# Antibody variants against a Bacteroides RelE/ParE family toxin

The target, a type II toxin-antitoxin system RelE/ParE family toxin from Bacteroides: MARLKIVWTETATIVLRRILTFYRVRNGNSKYSRSIYTMINDVLKLVAKYPYIYKATSVPNIRVFHCDYFKVYYRVLEEYILVEAIFDTRQDPDKAPF

The starting Fv, with its heavy (HC) and light (LC) chains each numbered sequentially: VH: EVQLVQSGAEVKKPGSSVKVSCKASGGSFSDSKLSWVRQAPGQGLEWMGAIAPDIGIINYAQKFQGRVTITADESTSTAYMELSSLRSEDTAVYYCARFHTYRSGLAYWGQGTLVTVSS VL: NFMLTQPHSVSESPGKTVTISCTRSSGSMDDEYVQWYQQRPGSAPTTVIYEDNKRPSGVPDRFSGSIDSSSNSASLTISGLKTEDEADYYCQSQSNSPDGEVFGGGTKLTVL

Predicted structure:
């Protein structure tokens, strides 16, 4: 089976940038931000090939994987994977998007 | 439908290396992330590493880092696991297994390859 | 990384029900799918449960899997025990920090 394309929603992109910027500023360097970015993208390579490798949510076609303290939610579509949301698990669990 | 057929049993001396093969058939080799798992006599299952050749992913368990090499030949639908600097405690049955596909997490296991390391 | 802990052995009589537990040491058991494998002596493992509670074709419905979030554990339940169910059973979950597979220590089921 061919790899699905990875597409990001505008919302998920903004949230990722905020997370990366927060740690870059807090830490005074890019080490952690770079590692999280790399980890998320490496997992998305697996998702592109194995869309159902990670756990389903209660919302149809939406699945979730974990990178460090972050949940990354994605939707499996016919020709692509849509990254819907990123949630910091250290926040209030009632604020989780799915 | 998916079959994983491994190479035959081997007897090795300490300090040598072994290379076990795993041929996939009845499915797509490129759709499979193939793992290597070993089981010493009377012991449990121990994950060694995995390869997903079409996306360029190779991961090793920390315990085996530096001694294990996992490769694949897509043209023959065959994965290989090579374990070097063999010791008597490396005596085990070595399995290849597919734990993930495009469609599901339903695992399939090869028949196992007994590797005996004796002086 | 995390560990999965199983009892070393369980036993029960034919026709009865047995439950084998699998407890996750860190992080939530809900985070990753749990698989269960049966291994008879001298044979490769075979899947009896995948994705927490699904049965492969050919596995009887007396095999069931469940997750208990409050105890951070998974369970394999085998009802109507038969002598052919005597085997070693392993739980397994995946990790992606780092990527890999985690196995429980295994449980020997004896059918007396």
């Amino acid at each position: 089976m061919a790899r699905l394309k990875i597409v990001w929603t505008e919302t998920a992109t903004i949230v990722l940038r905020r997370i990366l910027t927060f740690y870059r500023v807090r830490n005074g360097n890019s080490k952690y931000s770079r590692s999280i970015y790399t980890m998320i993208n490496d997992v998305l390579k697996l998702v592109a090939k194995y869309p159902y490798i990670y756990k389903a949510t209660s919302v149809p076609n939406i699945r979730v994987f974990h990178c460090d303290y972050f949940k990354v939610y994605y939707r499996v579509l016919e020709e692509y994977i849509l990254v819907e949301a990123i949630f910091d698990t250290r926040q209030d669990p009632d604020k989780a998007p799915f | 439908e998916v079959q994983l057929v491994q190479s035959g049993a081997e007897v090795k001396k300490p300090g040598s290396s072994v290379k076990v093969s795993c041929k996939a058939s009845g499915g797509s080799f490129s759709d499979s992330k193939l793992s290597w798992v070993r089981q010493a006599p009377g012991q449990g299952l121990e994950w060694m590493g995995a390869i997903a050749p079409d996306i360029g992913i190779i991961n090793y368990a920390q315990k085996f880092q530096g001694r294990v090499t996992i490769t694949a030949d897509e043209s023959t639908s065959t994965a290989y696991m090579e374990l070097s600097s063999l010791r008597s405690e490396d005596t085990a049955v070595y399995y290849c297994a597919r734990f993930h596909t495009y469609r599901s997490g339903l695992a399939y296991w090869g028949q196992g390859t007994l590797v005996t390391v004796s002086s | 990384n995390f560990m999965l802990t199983q009892p070393h052995s369980v036993s029960e009589s034919p026709g009865k029900t047995v439950t084998i537990s699998c407890t996750r040491s860190s992080g939530s058991m809900d985070d990753e799918y749990v698989q269960w494998y049966q291994q008879r002596p001298g044979s490769a493992p075979t899947t009896v449960i995948y994705e927490d509670n699904k049965r492969p074709s050919g596995v009887p419905d007396r095999f069931s899997g469940s997750i208990d979030s409050s105890s951070n554990s998974a369970s394999l339940t085998i009802s109507g025990l038969k002598t052919e169910d005597e085997a070693d059973y392993y739980c397994q979950s995946q990790s992606n920090s780092p990527d890999g597979e985690v196995f429980g220590g295994g449980t020997k089921l004896t059918v007396l």

All structures and outcomes here are computed predictions, not measurements, and real binding may differ.

## Candidate 1

Q: What does mutating HC arginine 103 to glycine, in CDR-H3, do?

A: The modelled interface deteriorates sharply. HC Arg103 only grazes target Tyr52, yet the variant cannot be placed reliably on the toxin. That contact hardly explains the loss; glycine may make the loop too flexible.

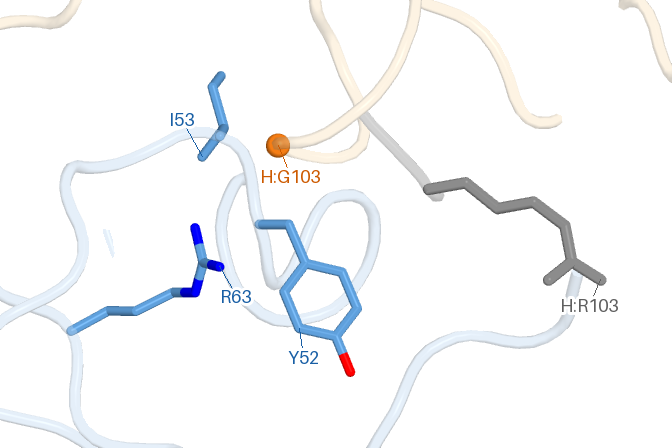
HC arginine 103 to glycine, overlaid on the parent's pose, with the old residue gray, the new orange, and target Tyr52, Ile53 and Arg63 blue. Throughout, dashed lines are the polar contacts of just the one model drawn; a bond that most other predictions lack is treated as absent in the text.

## Candidate 2

Q: How does HC serine 32 to phenylalanine, in CDR-H1, fare?

A: It ranks about level with the parent sequence, which is retained. Either residue hydrogen bonds to target Tyr50 through its backbone, which may explain the tolerance, although HC Asp31 loses its packing against target Met1 and its salt bridge to Lys49.

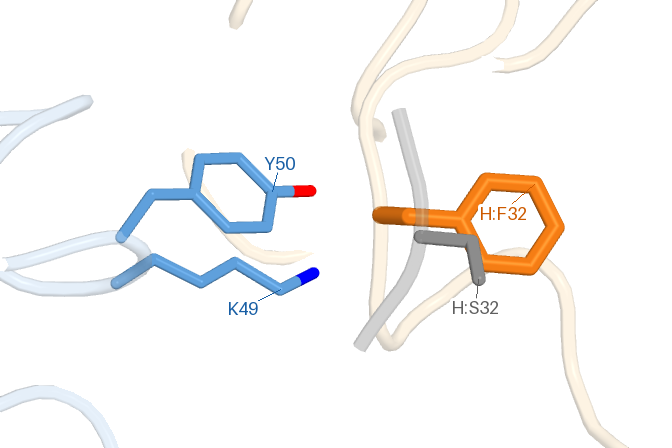
HC serine 32 to phenylalanine, beside target Lys49 and Tyr50.

## Candidate 3

Q: What follows from HC serine 32 to arginine, in CDR-H1, with HC aspartate 54 to arginine, in CDR-H2?

A: A large predicted loss, with no dependable binding pose. In the parent sequence, HC Ser32 bonds to target Tyr50, while HC Asp54 pairs with target Lys49 and bonds through its backbone to Arg3. These basic target residues probably repel added arginines, but neither mutation is tested alone.

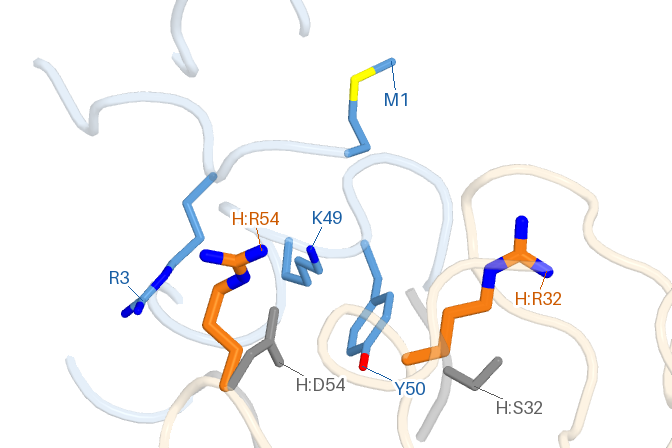
HC serine 32 and aspartate 54 to arginine, overlaid on the parent's pose near target Met1, Arg3, Lys49 and Tyr50.

## Candidate 4

Q: What about HC tyrosine 102 to asparagine, in CDR-H3, with LC serine 97 to asparagine, in CDR-L3?

A: The ranking hardly moves, and neither is kept. HC Asn102 preserves the tyrosine's contact with target Met1 but not Pro51. LC residue 97 only brushes target Met39 and Asp68 either way.

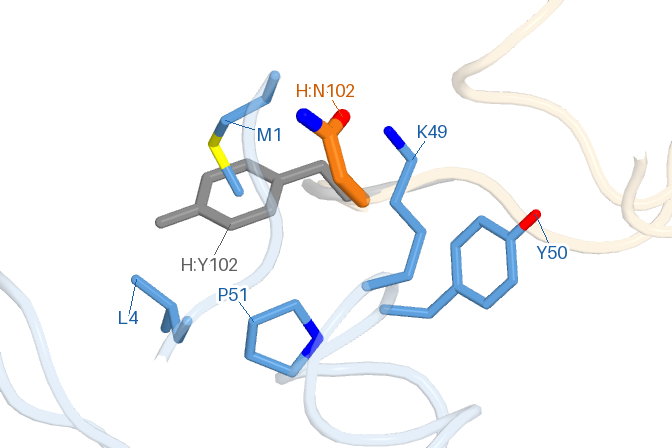
HC tyrosine 102 to asparagine, near target Met1 and Pro51.

## Candidate 5

Q: How does LC aspartate 30 to serine, in CDR-L1, compare?

A: It ranks lower, and its placement is uncertain. LC Asp30 bonds to target Lys55 through its backbone, as serine also could, so the cause may be the loss of negative charge near that lysine.

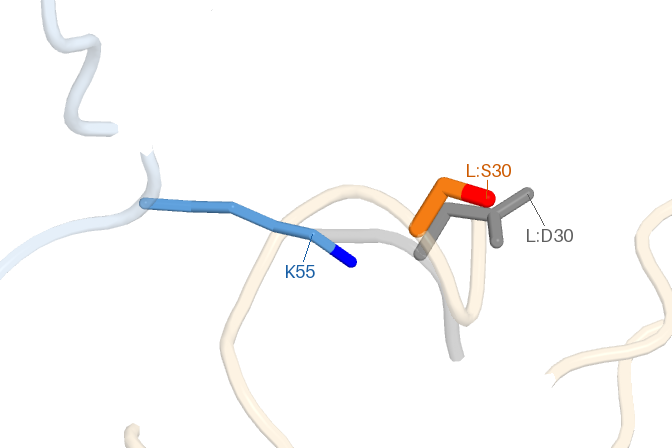
LC aspartate 30 to serine, beside target Lys55.

## Candidate 6

Q: What comes of HC lysine 33 to tyrosine, in CDR-H1, with LC glutamate 32 to tyrosine, in CDR-L1?

A: The modelled interface improves, and both mutations enter the parent sequence. HC Tyr33 keeps the lysine's contacts with target Tyr50 and adds Leu46 and Ile53, a nonpolar patch that plausibly prefers a ring to a charge. Where the glutamate made only glancing contact, LC Tyr32 rests against target His66 and bonds through its backbone to Lys55.

LC Asp31 also gains a salt bridge to target Lys71, while CDR-H3 loses some packing. Neither mutation can be credited alone.

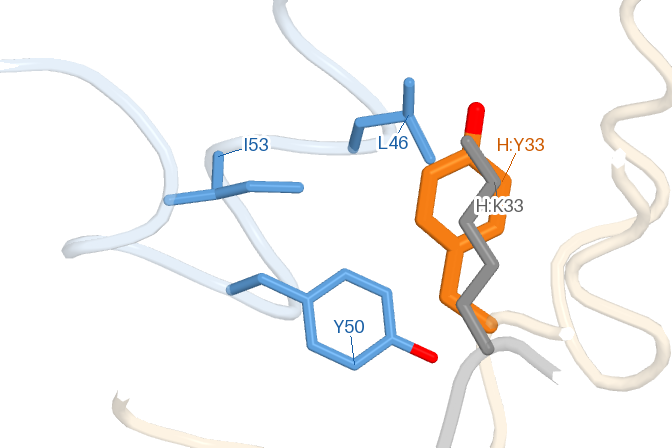
HC lysine 33 to tyrosine, among target Leu46, Tyr50 and Ile53.

## Candidate 7

Q: What is the effect of LC asparagine 96 to glutamine, in CDR-L3?

A: Predicted binding is about the same, so asparagine stays. It only skims target His66, Cys67 and Asp68, whereas the longer glutamine packs against His66 and Asp68 and bonds to the latter's backbone. Extra contacts need not raise the ranking.

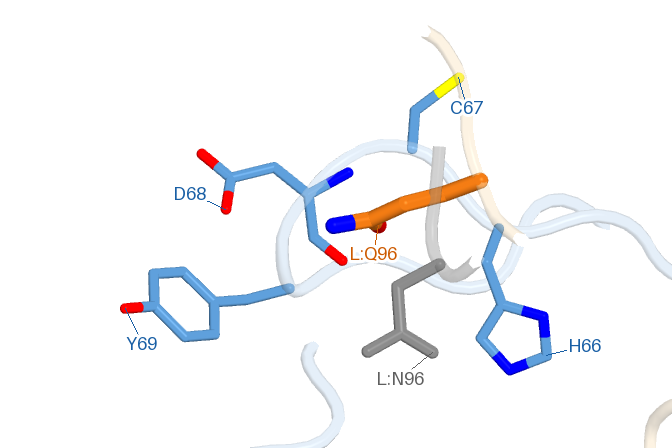
LC asparagine 96 to glutamine, near target His66, Cys67 and Asp68.

## Candidate 8

Q: Where does HC isoleucine 55 to tryptophan, in CDR-H2, rank?

A: Far lower, without a trustworthy pose. HC Ile55 fits against target Arg3 and the helical Lys45 and Leu46, where a bulky indole probably lacks room.

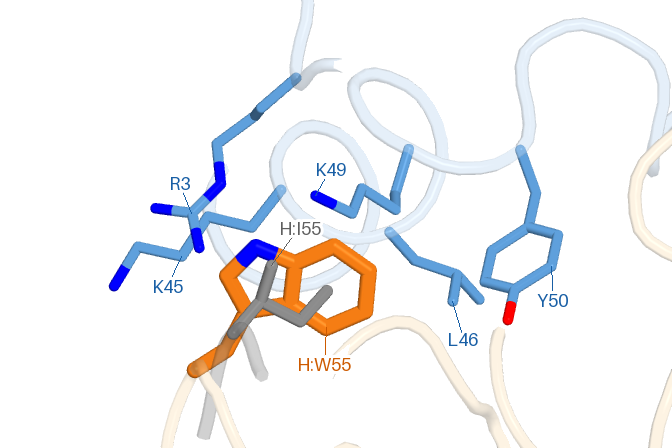
HC isoleucine 55 to tryptophan, near target Arg3, Lys45 and Leu46.

## Candidate 9

Q: What happens with HC aspartate 31 to tryptophan, in CDR-H1?

A: By the model, the variant is much less likely to bind, and its position is unresolved. HC Asp31 forms a salt bridge with target Lys49 and hydrogen bonds with Met1 and Tyr50. Lost charge and added bulk could both disrupt this network.

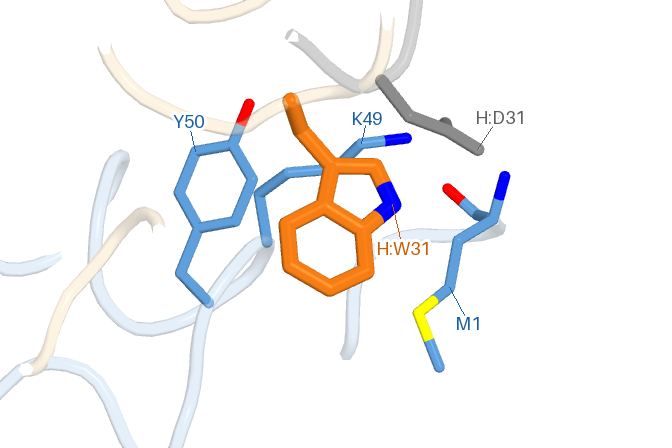
HC aspartate 31 to tryptophan, overlaid on the parent's pose beside target Met1, Lys49 and Tyr50.

## Candidate 10

Q: How does LC asparagine 96 to tyrosine, in CDR-L3, fare?

A: It brings a predicted loss. The ring lies against target His66, replacing light contacts with His66, Cys67 and Asp68. This leaves the decline unexplained, though the tolerance of glutamine suggests an amide fits better.

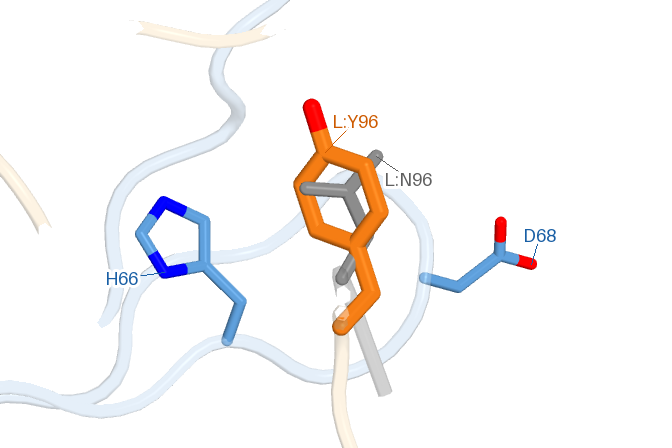
LC asparagine 96 to tyrosine, beside target His66 and Asp68.

## Candidate 11

Q: What results from HC isoleucine 57 to phenylalanine, in CDR-H2, with LC glutamine 94 to valine, in CDR-L3?

A: The modelled interface deteriorates greatly, leaving no reliable pose. HC Ile57 normally lies along target Asp42, Lys45 and Leu46, and LC Gln94 against target Tyr54. Phenylalanine may crowd the helix, or valine may fall short of the tyrosine; their effects cannot be separated.

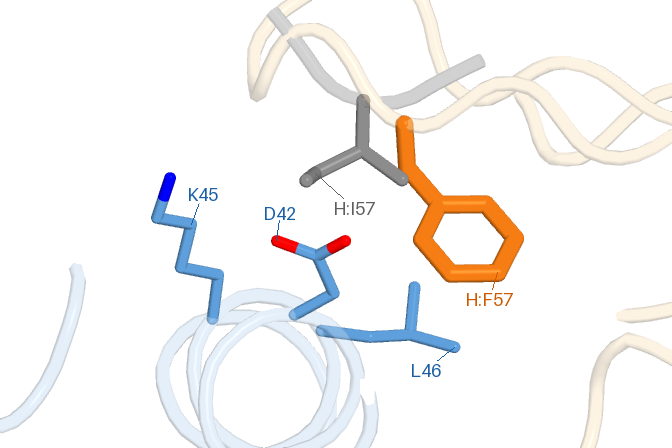
HC isoleucine 57 to phenylalanine, near target Asp42, Lys45 and Leu46.

## Candidate 12

Q: What does LC aspartate 99 to leucine, in CDR-L3, do?

A: It gives a predicted gain and joins the parent sequence. The aspartate has no consistent contact, whereas leucine reaches target Leu46, probably a favorable hydrophobic pairing. LC Gln94 and Asn96 gain hydrogen bonds to the target backbone at Ile53 and Asp68, respectively, while HC Tyr33 stops packing against target Leu46 and Tyr50.

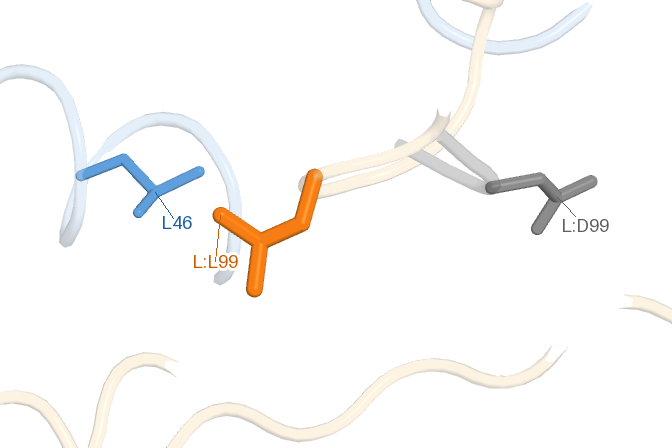
LC aspartate 99 to leucine beside target Leu46, with the earlier binder overlaid on the variant's pose.

## Candidate 13

Q: What about HC aspartate 31 to phenylalanine, in CDR-H1, with HC isoleucine 55 to aspartate, in CDR-H2?

A: The pair ranks far lower. HC Phe31 contacts target Met1 and Lys49 but forfeits the aspartate's hydrogen bond and salt bridge to them. HC Asp55 trades packing along the target helix for salt bridges to Arg3 and Lys49, and HC Ile57 loses target Leu46. The new ion pairs apparently cannot compensate, though either mutation could be responsible.

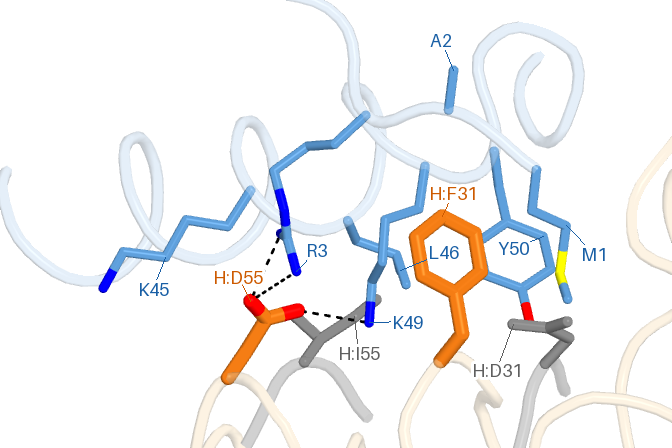
HC aspartate 31 to phenylalanine and isoleucine 55 to aspartate, near target Met1, Arg3, Leu46 and Lys49.

## Candidate 14

Q: How does HC tyrosine 33 to leucine, in CDR-H1, compare?

A: It is more likely to bind, by the model, and is carried forward. In the parent sequence the tyrosine packs only against target Ile53; leucine meets both Tyr50 and Ile53, and HC Asp31 regains packing with target Met1. The smaller nonpolar residue may fit better now that LC Leu99 covers target Leu46.

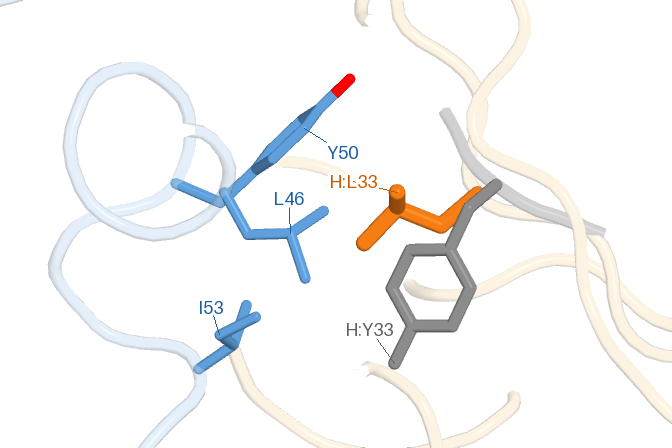
HC tyrosine 33 to leucine, among target Leu46, Tyr50 and Ile53.

## Candidate 15

Q: What follows from HC aspartate 31 to lysine, in CDR-H1, with HC isoleucine 57 to methionine, in CDR-H2?

A: A predicted loss, so neither is kept. HC Lys31 gives up the salt bridge to target Lys49 and scarcely reaches Met1 and Tyr50. HC Met57 retains target Asp42 and Leu46 but loses Lys45. Charge reversal is a plausible cause, though methionine may contribute.

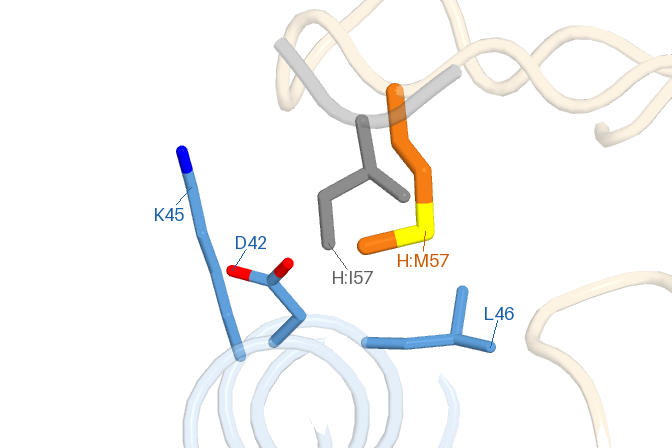
HC isoleucine 57 to methionine, near target Asp42, Lys45 and Leu46.

## What the predictions favor

The best design is candidate 14, which ranks far higher than the start. It carries HC lysine 33 to leucine, LC glutamate 32 to tyrosine and LC aspartate 99 to leucine.

Its sequence: VH: EVQLVQSGAEVKKPGSSVKVSCKASGGSFSDSLLSWVRQAPGQGLEWMGAIAPDIGIINYAQKFQGRVTITADESTSTAYMELSSLRSEDTAVYYCARFHTYRSGLAYWGQGTLVTVSS VL: NFMLTQPHSVSESPGKTVTISCTRSSGSMDDYYVQWYQQRPGSAPTTVIYEDNKRPSGVPDRFSGSIDSSSNSASLTISGLKTEDEADYYCQSQSNSPLGEVFGGGTKLTVL

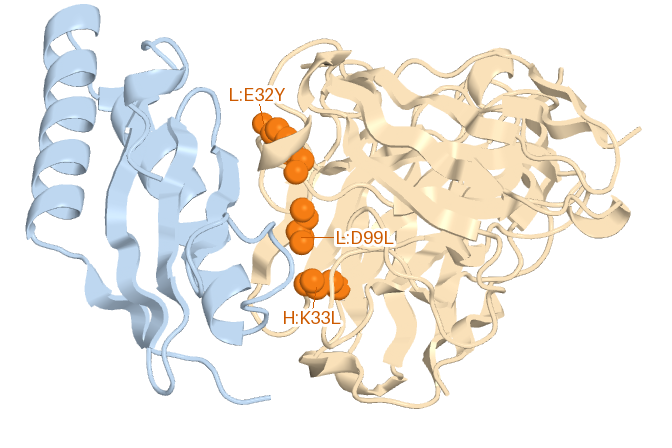
The final complex, with the target pale blue, the binder pale orange and side chains that differ from the start as orange spheres.

The predictions favor medium-sized aliphatic side chains over target Leu46, Tyr50 and Ile53, supplied by HC Leu33, Ile55 and Ile57 and LC Leu99. Around that patch, they favor acids facing the target's basic residues: HC Asp31 and Asp54 at Lys49, HC Asp54 also at Arg3, LC Asp52 and probably Asp30 at Lys55, and LC Asp31 at Lys71. LC Tyr32, Tyr33, Gln94 and Asn96 add rings and amides that pack and hydrogen bond around target Tyr54, Lys55 and His66.

The modelled results argue against tryptophan at HC 31 or 55, glycine at HC 103, serine at LC 30 and tyrosine at LC 96. Less directly, the paired mutations warn against placing positive charge near target Lys49 or trading nonpolar packing on its helix for extra salt bridges.